Substitutions in a minibinder against a bacterial nuclease

Our target was a nuclease from Pseudomonadota, possibly just one domain of it: MTNRFPHSRLLALCVCLASNLVWSAEYTGNVVGVSDGDTVTILDSTNKQHKVRLSGIDAPEKRQSFGTASKENLSNLVFAKVVTVETSKTDRYGREVGKLLVAGQDANLEQVRSGLAWHYKAYEREQPPAERRLYADTEIEAKRLRRGLWDDEMPMPPWEFRKTSRATP

The starting design was a 78-residue minibinder: QDNKSVGEQFEEIREFAKNGQFEEMAAKAPELFRKMMRAVRESAEDDDDDDEFDDDDYEMYQKQFAQIMLQILREAQQ

Folding the sequences together gives this model.
Amino acid sequence: MTNRFPHSRLLALCVCLASNLVWSAEYTGNVVGVSDGDTVTILDSTNKQHKVRLSGIDAPEKRQSFGTASKENLSNLVFAKVVTVETSKTDRYGREVGKLLVAGQDANLEQVRSGLAWHYKAYEREQPPAERRLYADTEIEAKRLRRGLWDDEMPMPPWEFRKTSRATP
Amino acid sequence: QDNKSVGEQFEEIREFAKNGQFEEMAAKAPELFRKMMRAVRESAEDDDDDDEFDDDDYEMYQKQFAQIMLQILREAQQ
Repeated sequence: MTNRFPHSRLLALCVCLASNLVWSAEYTGNVVGVSDGDTVTILDSTNKQHKVRLSGIDAPEKRQSFGTASKENLSNLVFAKVVTVETSKTDRYGREVGKLLVAGQDANLEQVRSGLAWHYKAYEREQPPAERRLYADTEIEAKRLRRGLWDDEMPMPPWEFRKTSRATP
Repeated sequence: QDNKSVGEQFEEIREFAKNGQFEEMAAKAPELFRKMMRAVRESAEDDDDDDEFDDDDYEMYQKQFAQIMLQILREAQQ
């Protein structure tokens, strides 16, 4: 072998040359905690902690309707399990932003499918087009089936809820 | 002992269950759970978010961990 990289995963990373995805990375670890419906704590194989915000979604806040349900659903999906984390960036608060895969299943998408998180469109242009369409279509289906937060006729988005709750000192 | 990953410790517990070593499983599982909870608590302390680790969180994790242990036992009987 010429040691040009193991071809499977490294070639996939190289194929993403045309975008800002050159900085994407993958690692595995166990989810040891779920802070809310879009944030987890992971320990990797060296026992290093990673705080990960699930990319492409926005879950109800802890004190918001469906906040506890969203947190519990994510915990049921990922707690204590081995996950693959596909990180795309680090946010301003030092959290990794990424997608969690559990046995090949996209946990971010499952939160949307269950009606326990919104597809986050407003400020996220980093989602590959096919994934963006999949998340959008999955959200539409959750609405049609009245899953989770969509059982409410006028659910408040978390970004609006955050505006009203920050008004109290 | 603390050098083992969480994944490695789950594998050890699965092997204990498979071999009928239930006392070893019962001793090891609480140690693993405490390691996981220590990491969560440390993560919460380093964060500026309102992300508290409270008694409700602990109870949720404890219940889910117990369900995982039961599933490991069921799988060992197959």

The site combined the target's strand residues from Asn30 to Ser35 and from Thr41 to Lys51 with a helix bearing Lys71, Glu72, Ser75 and Asn76. Target Val32, Leu43, Phe79 and Ala80 offered nonpolar surface, while Lys51, Lys62 and Lys71 supplied positive charge. The binder met this with three helices, its N-terminal tail and an acidic loop.

Every structure and binding outcome here was computed, with no experimental measurement behind it. Each mutant was compared with its parent, the best design up to that point.

Let's begin with Ser5Thr, where the takeaway was that predicted binding deteriorated. Serine and threonine both rested against target Ser45, and binder Glu52 gained a backbone hydrogen bond to target Lys62. These contacts did not explain the decline.

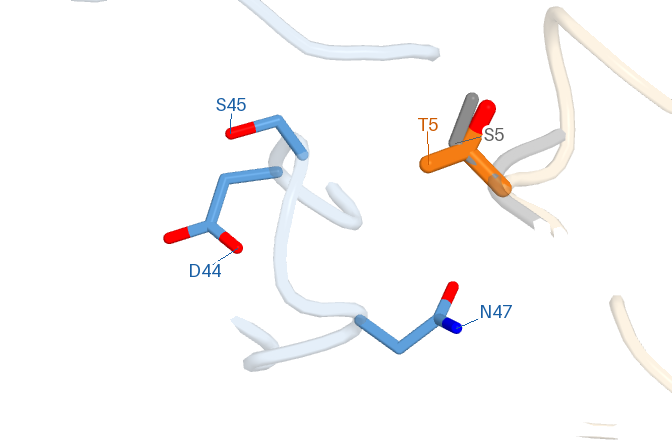
Ser5Thr near target Asp44, Ser45 and Asn47, with the old side chain gray, the new one orange and target residues blue. Only one of the repeated predictions is pictured each time, with dashes for its possible hydrogen bonds; only those that persist from model to model count as bonds in the text.

For this binder, Lys4Tyr + Asp50Asn + Asp57Glu greatly hindered predicted binding. In the parent, Lys4 made a backbone hydrogen bond to target Asn47, Asp50 grazed target Lys62, and Asp57 formed a salt bridge with target Lys71. The mutant could not be placed reliably on the target, and no single substitution could be blamed.

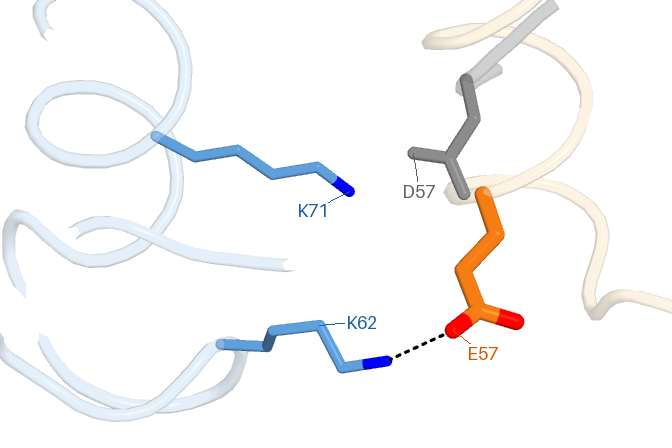
Asp57Glu with target Lys62 and Lys71.

Tyr61Leu made the binder far inferior to the parent in modelled binding. The tyrosine had lain against target Gly33 and Phe79 and hydrogen-bonded to the backbone of Val34. Leucine kept only Phe79. Elsewhere, binder Met37 lost target Phe79, and binder Ala39 and Glu42 lost contacts with target Gln49, while new ones appeared at target Leu43 and Lys62. The position probably needed the ring's reach and the hydroxyl at its tip, and leucine offered neither.

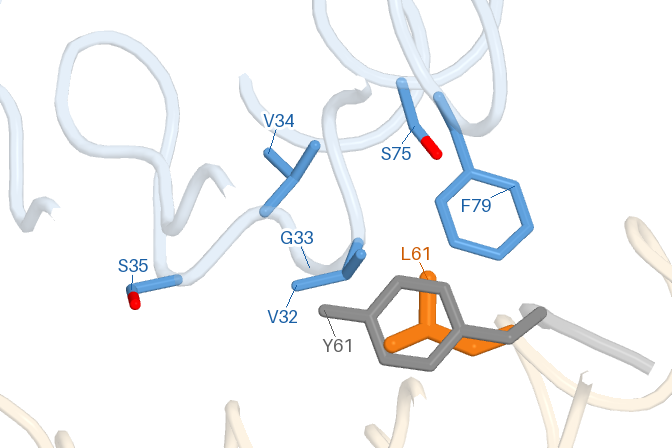
Tyr61Leu with target Gly33, Val34, Phe79 and their neighbors.

When Lys35Phe was applied, predicted binding went up. The lysine had hydrogen-bonded to target Asn47, whereas the phenylalanine settled against both Asn47 and Leu43. Binder Ala39 also traded its packing against target Gln49 for a backbone hydrogen bond. A flat, nonpolar ring plausibly covered this patch better than a flexible, charged chain. This mutant replaced the starting design as the parent.

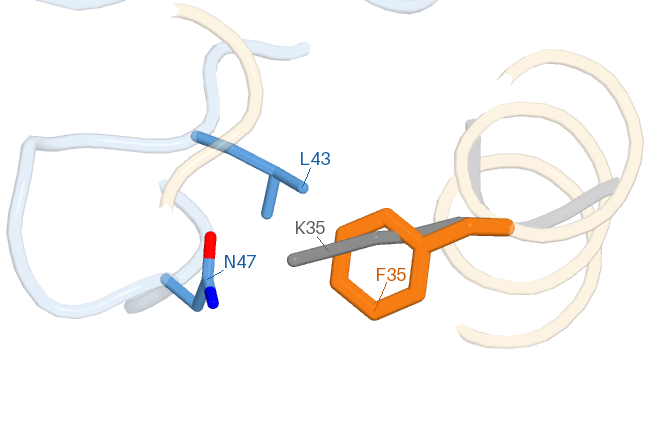
Lys35Phe with target Leu43 and Asn47.

Ser5Thr came up again on this new parent, and the takeaway was a drop in computed binding. The contact with target Ser45 persisted, so again the contacts gave no reason. Seeing the result on both backgrounds suggested that threonine's extra methyl group suited this stretch of the tail poorly.

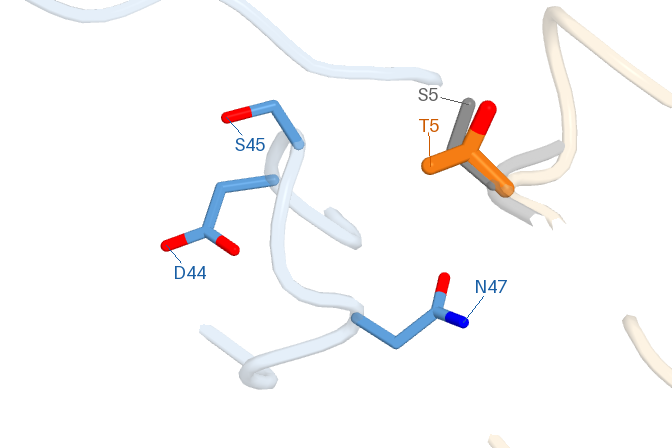
Ser5Thr with target Asp44, Ser45 and Asn47.

Ala39Asn + Glu42Leu + Asp49Leu hindered predicted binding. Binder Asn39 kept alanine's contacts with target Leu43 and Gln49 and added a hydrogen bond to the latter. Binder Leu42, however, gave up glutamate's hydrogen bond to that same glutamine and only brushed it. Binder position 49 had no lasting partner before or after. Leaving leucines with little target surface to cover may have been costly, though the effects could not be separated.

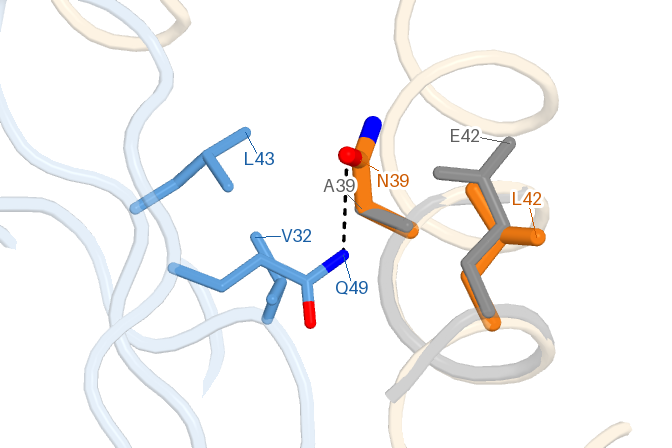
Ala39Asn + Glu42Leu with target Val32, Leu43 and Gln49.

In modelled binding, Asp47Asn + Gln64His + Gln77Leu left the binder on par with the parent. Binder position 47 lost its salt bridge to target Lys51. Binder His64 retained glutamine's hydrogen bond to target Ser75 and its packing against Ser75 and Phe79, but leaned on Asn76 instead of hydrogen-bonding to it. Binder position 77 made no steady contact either way. Elsewhere, binder Met60 and Ile68 reached target Lys71 and Ala80, respectively, while binder Glu42 let go of target Gln49. Gains may have offset losses, and the parent stayed.

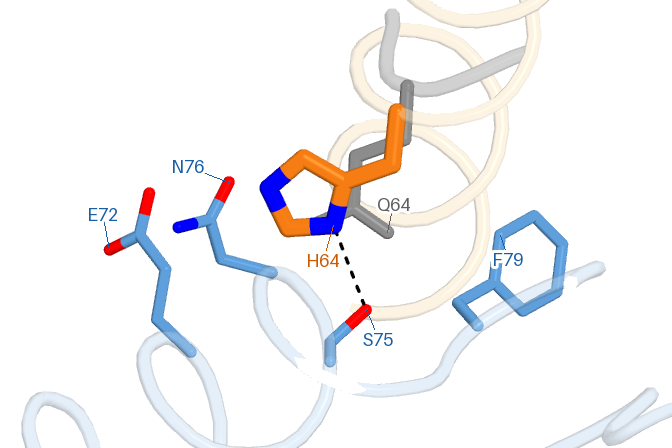
Gln64His with target Glu72, Ser75, Asn76 and Phe79.

With Asn3Met applied, predicted binding stayed flat. The asparagine had only skimmed target Asn47, and the methionine made a backbone hydrogen bond to it. Such a bond does not require a methionine side chain, which perhaps had little to add. The substitution was not kept.

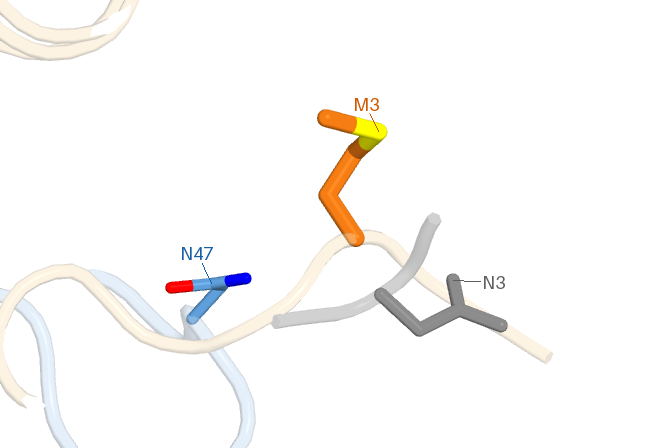
Asn3Met with target Asn47.

The takeaway for Phe35Asp + Met36Phe + Gln64Ile was that predicted binding deteriorated sharply. In the parent, Phe35 covered target Leu43 and Asn47, Met36 nestled among target Val32, Phe79 and Ala80, and Gln64 hydrogen-bonded to target Ser75 and Asn76. No trustworthy complex emerged for the mutant. Charge beside a leucine, a rigid ring in place of methionine, or the loss of a hydrogen-bonding amide could each have contributed.

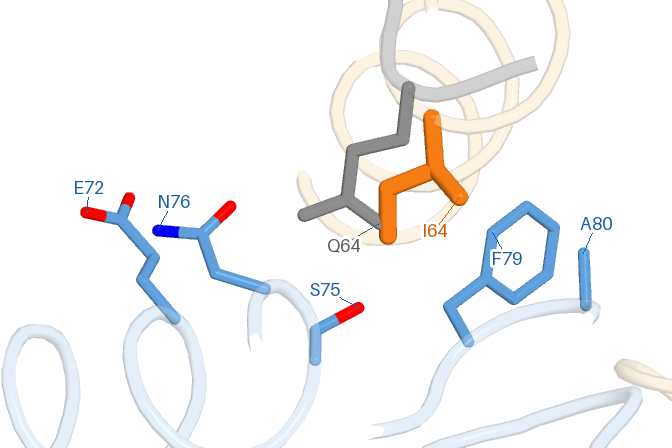
Gln64Ile, laid onto the parent's pose, with target Ser75, Asn76 and Phe79.

For this binder, Phe65Gln severely hindered computed binding. The phenylalanine had made only glancing contact with target Phe79, yet without it the binder found no dependable position. Direct contacts did not account for so large an effect. The ring may have supported the binder's own core, holding neighboring interface residues in place in a way that polar glutamine could not.

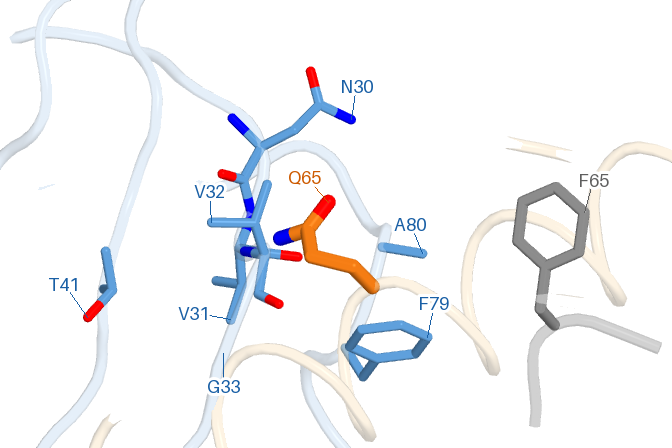
Phe65Gln, laid onto the parent's pose, with target Val32, Phe79, Ala80 and nearby residues.

Phe35His made the binder inferior to the parent in predicted binding. Where phenylalanine had sat snugly against target Leu43 and Asn47, histidine hardly reached either. Being aromatic was apparently not enough. Together with the earlier comparison against lysine, this pointed to a preference for a large, nonpolar ring.

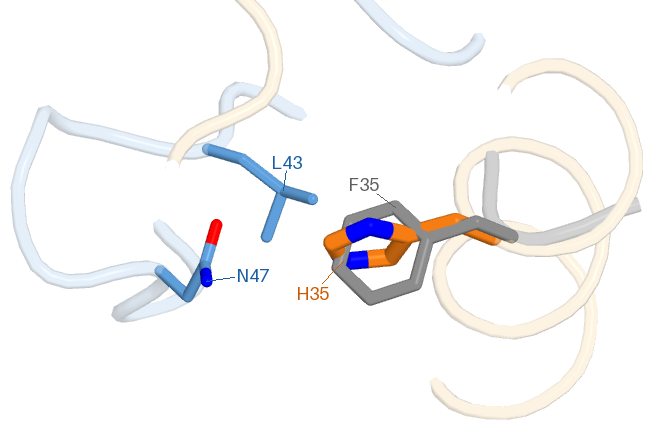
Phe35His with target Leu43 and Asn47.

When Asp51Thr was applied, modelled binding stayed about level. The aspartate's salt bridge to target Lys51 disappeared, leaving threonine in faint contact with target Ser35 and Lys51. The bridge seemed dispensable, perhaps because binder Asp47 still paired with the same lysine. The parent was retained.

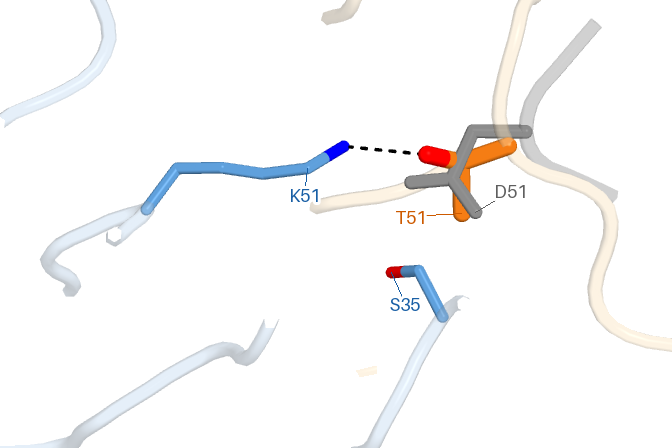
Asp51Thr with target Ser35 and Lys51.

For Phe10Leu + Met36Leu + Ser43Val, the takeaway was a steep fall in predicted binding. Binder Leu10 scarcely reached target Ala80, on which phenylalanine had rested. Binder Leu36 kept target Val32 but lost Phe79 and Ala80, and binder Val43 replaced a hydrogen bond to target Thr41 with packing. Binder Phe35 also slipped off target Asn47, and binder Ala39 exchanged target Leu43 and Gln49 for Val32. Thinner coverage around target Phe79 and Ala80 was a plausible cause, although no substitution was isolated.

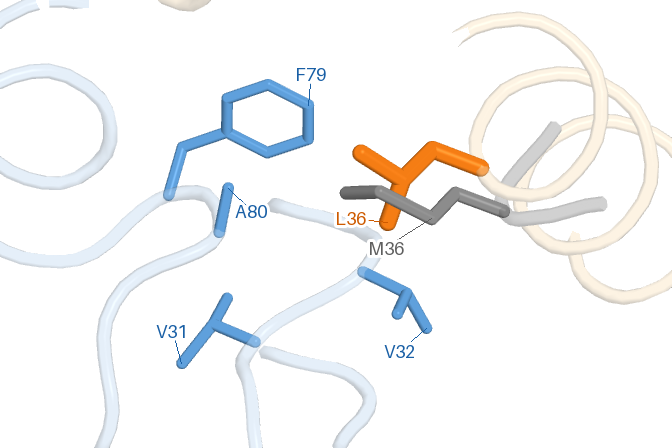
Met36Leu with target Val31, Val32, Phe79 and Ala80.

Phe10Asn greatly hindered predicted binding. The parent's ring had lain against target Ala80, and with a small, polar amide there, no reliable binding arrangement emerged. This position likely needed hydrophobic bulk, for the interface, the binder's fold or both. That reading also fitted the preceding mutant, where leucine fell short of the target.

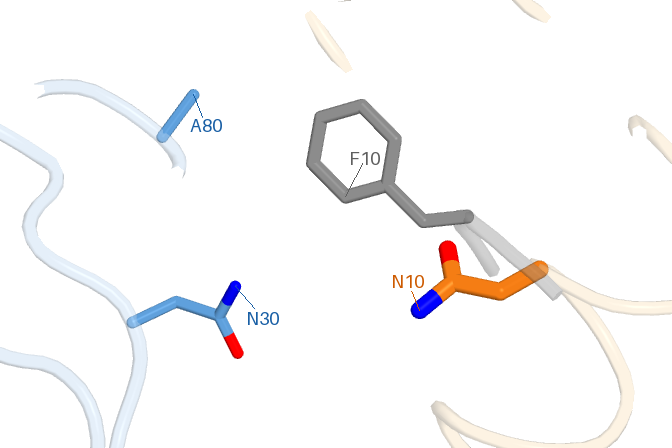
Phe10Asn, laid onto the parent's pose, with target Asn30 and Ala80.

Ser43Ala + Glu52Leu + Asp57Ser made the binder superior to the parent in predicted binding. Binder Glu52 had merely grazed target Lys62, but Leu52 lay across target Gly33, Val34 and Thr41. Binder Ala43 gave up serine's hydrogen bond to that threonine, and binder Ser57 held target Lys71 through a hydrogen bond instead of a salt bridge. In the acidic loop, Asp49 gained a hydrogen bond to target Ser35 and a salt bridge to target Lys51, while Asp51 settled against target Lys62. There were losses too, as binder Phe35, Val40 and Glu42 gave up contacts with target Leu43, Gly33 and Gln49, respectively. Leucine may have anchored the loop on the strands, but the credit belonged to the three substitutions together, and all were kept.

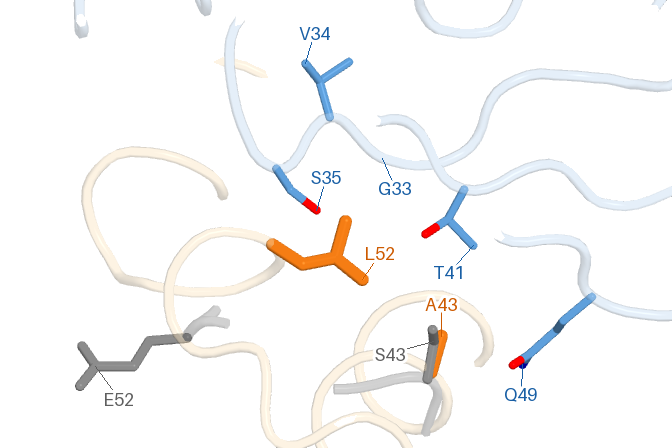
Glu52Leu + Ser43Ala, with the old binder laid onto the new pose, beside target Gly33, Val34, Ser35, Thr41 and Gln49.

The best design overall therefore carried Lys35Phe + Ser43Ala + Glu52Leu + Asp57Ser. It was predicted to bind far better than the starting design, and its interface was modelled with confidence.

Its sequence was: QDNKSVGEQFEEIREFAKNGQFEEMAAKAPELFRFMMRAVREAAEDDDDDDLFDDDSYEMYQKQFAQIMLQILREAQQ

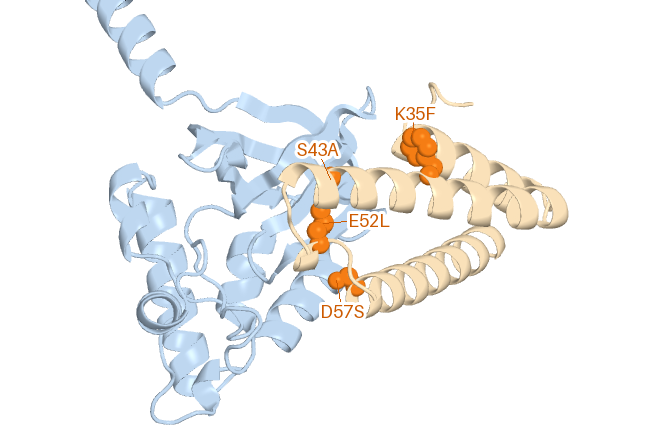
The whole final complex, with the target pale blue, the binder pale orange and the side chains that differ from the start as orange spheres.

So what did this target want from a binder? The predictions favored nonpolar coverage of target Val32, Phe79 and Ala80, supplied by binder Phe10, Met36, Met37 and Val40, with Phe65 possibly supporting from behind. They favored tyrosine at binder position 61, where it both packed and hydrogen-bonded to the target's backbone, and phenylalanine over lysine or histidine at position 35. They also favored binder Leu52 on the target's strands, in combination with small side chains at positions 43 and 57.

Around that center, the favored design had binder Gln64 hydrogen-bonding to the target's helix and aspartates facing the target's lysines, although individual salt bridges appeared expendable. The changes to avoid, on these predictions, were polar amides in place of binder Phe10 or Phe65, leucine in place of Tyr61, and threonine in place of Ser5. Replacing binder Met36 also called for caution, though it was only ever changed alongside other residues.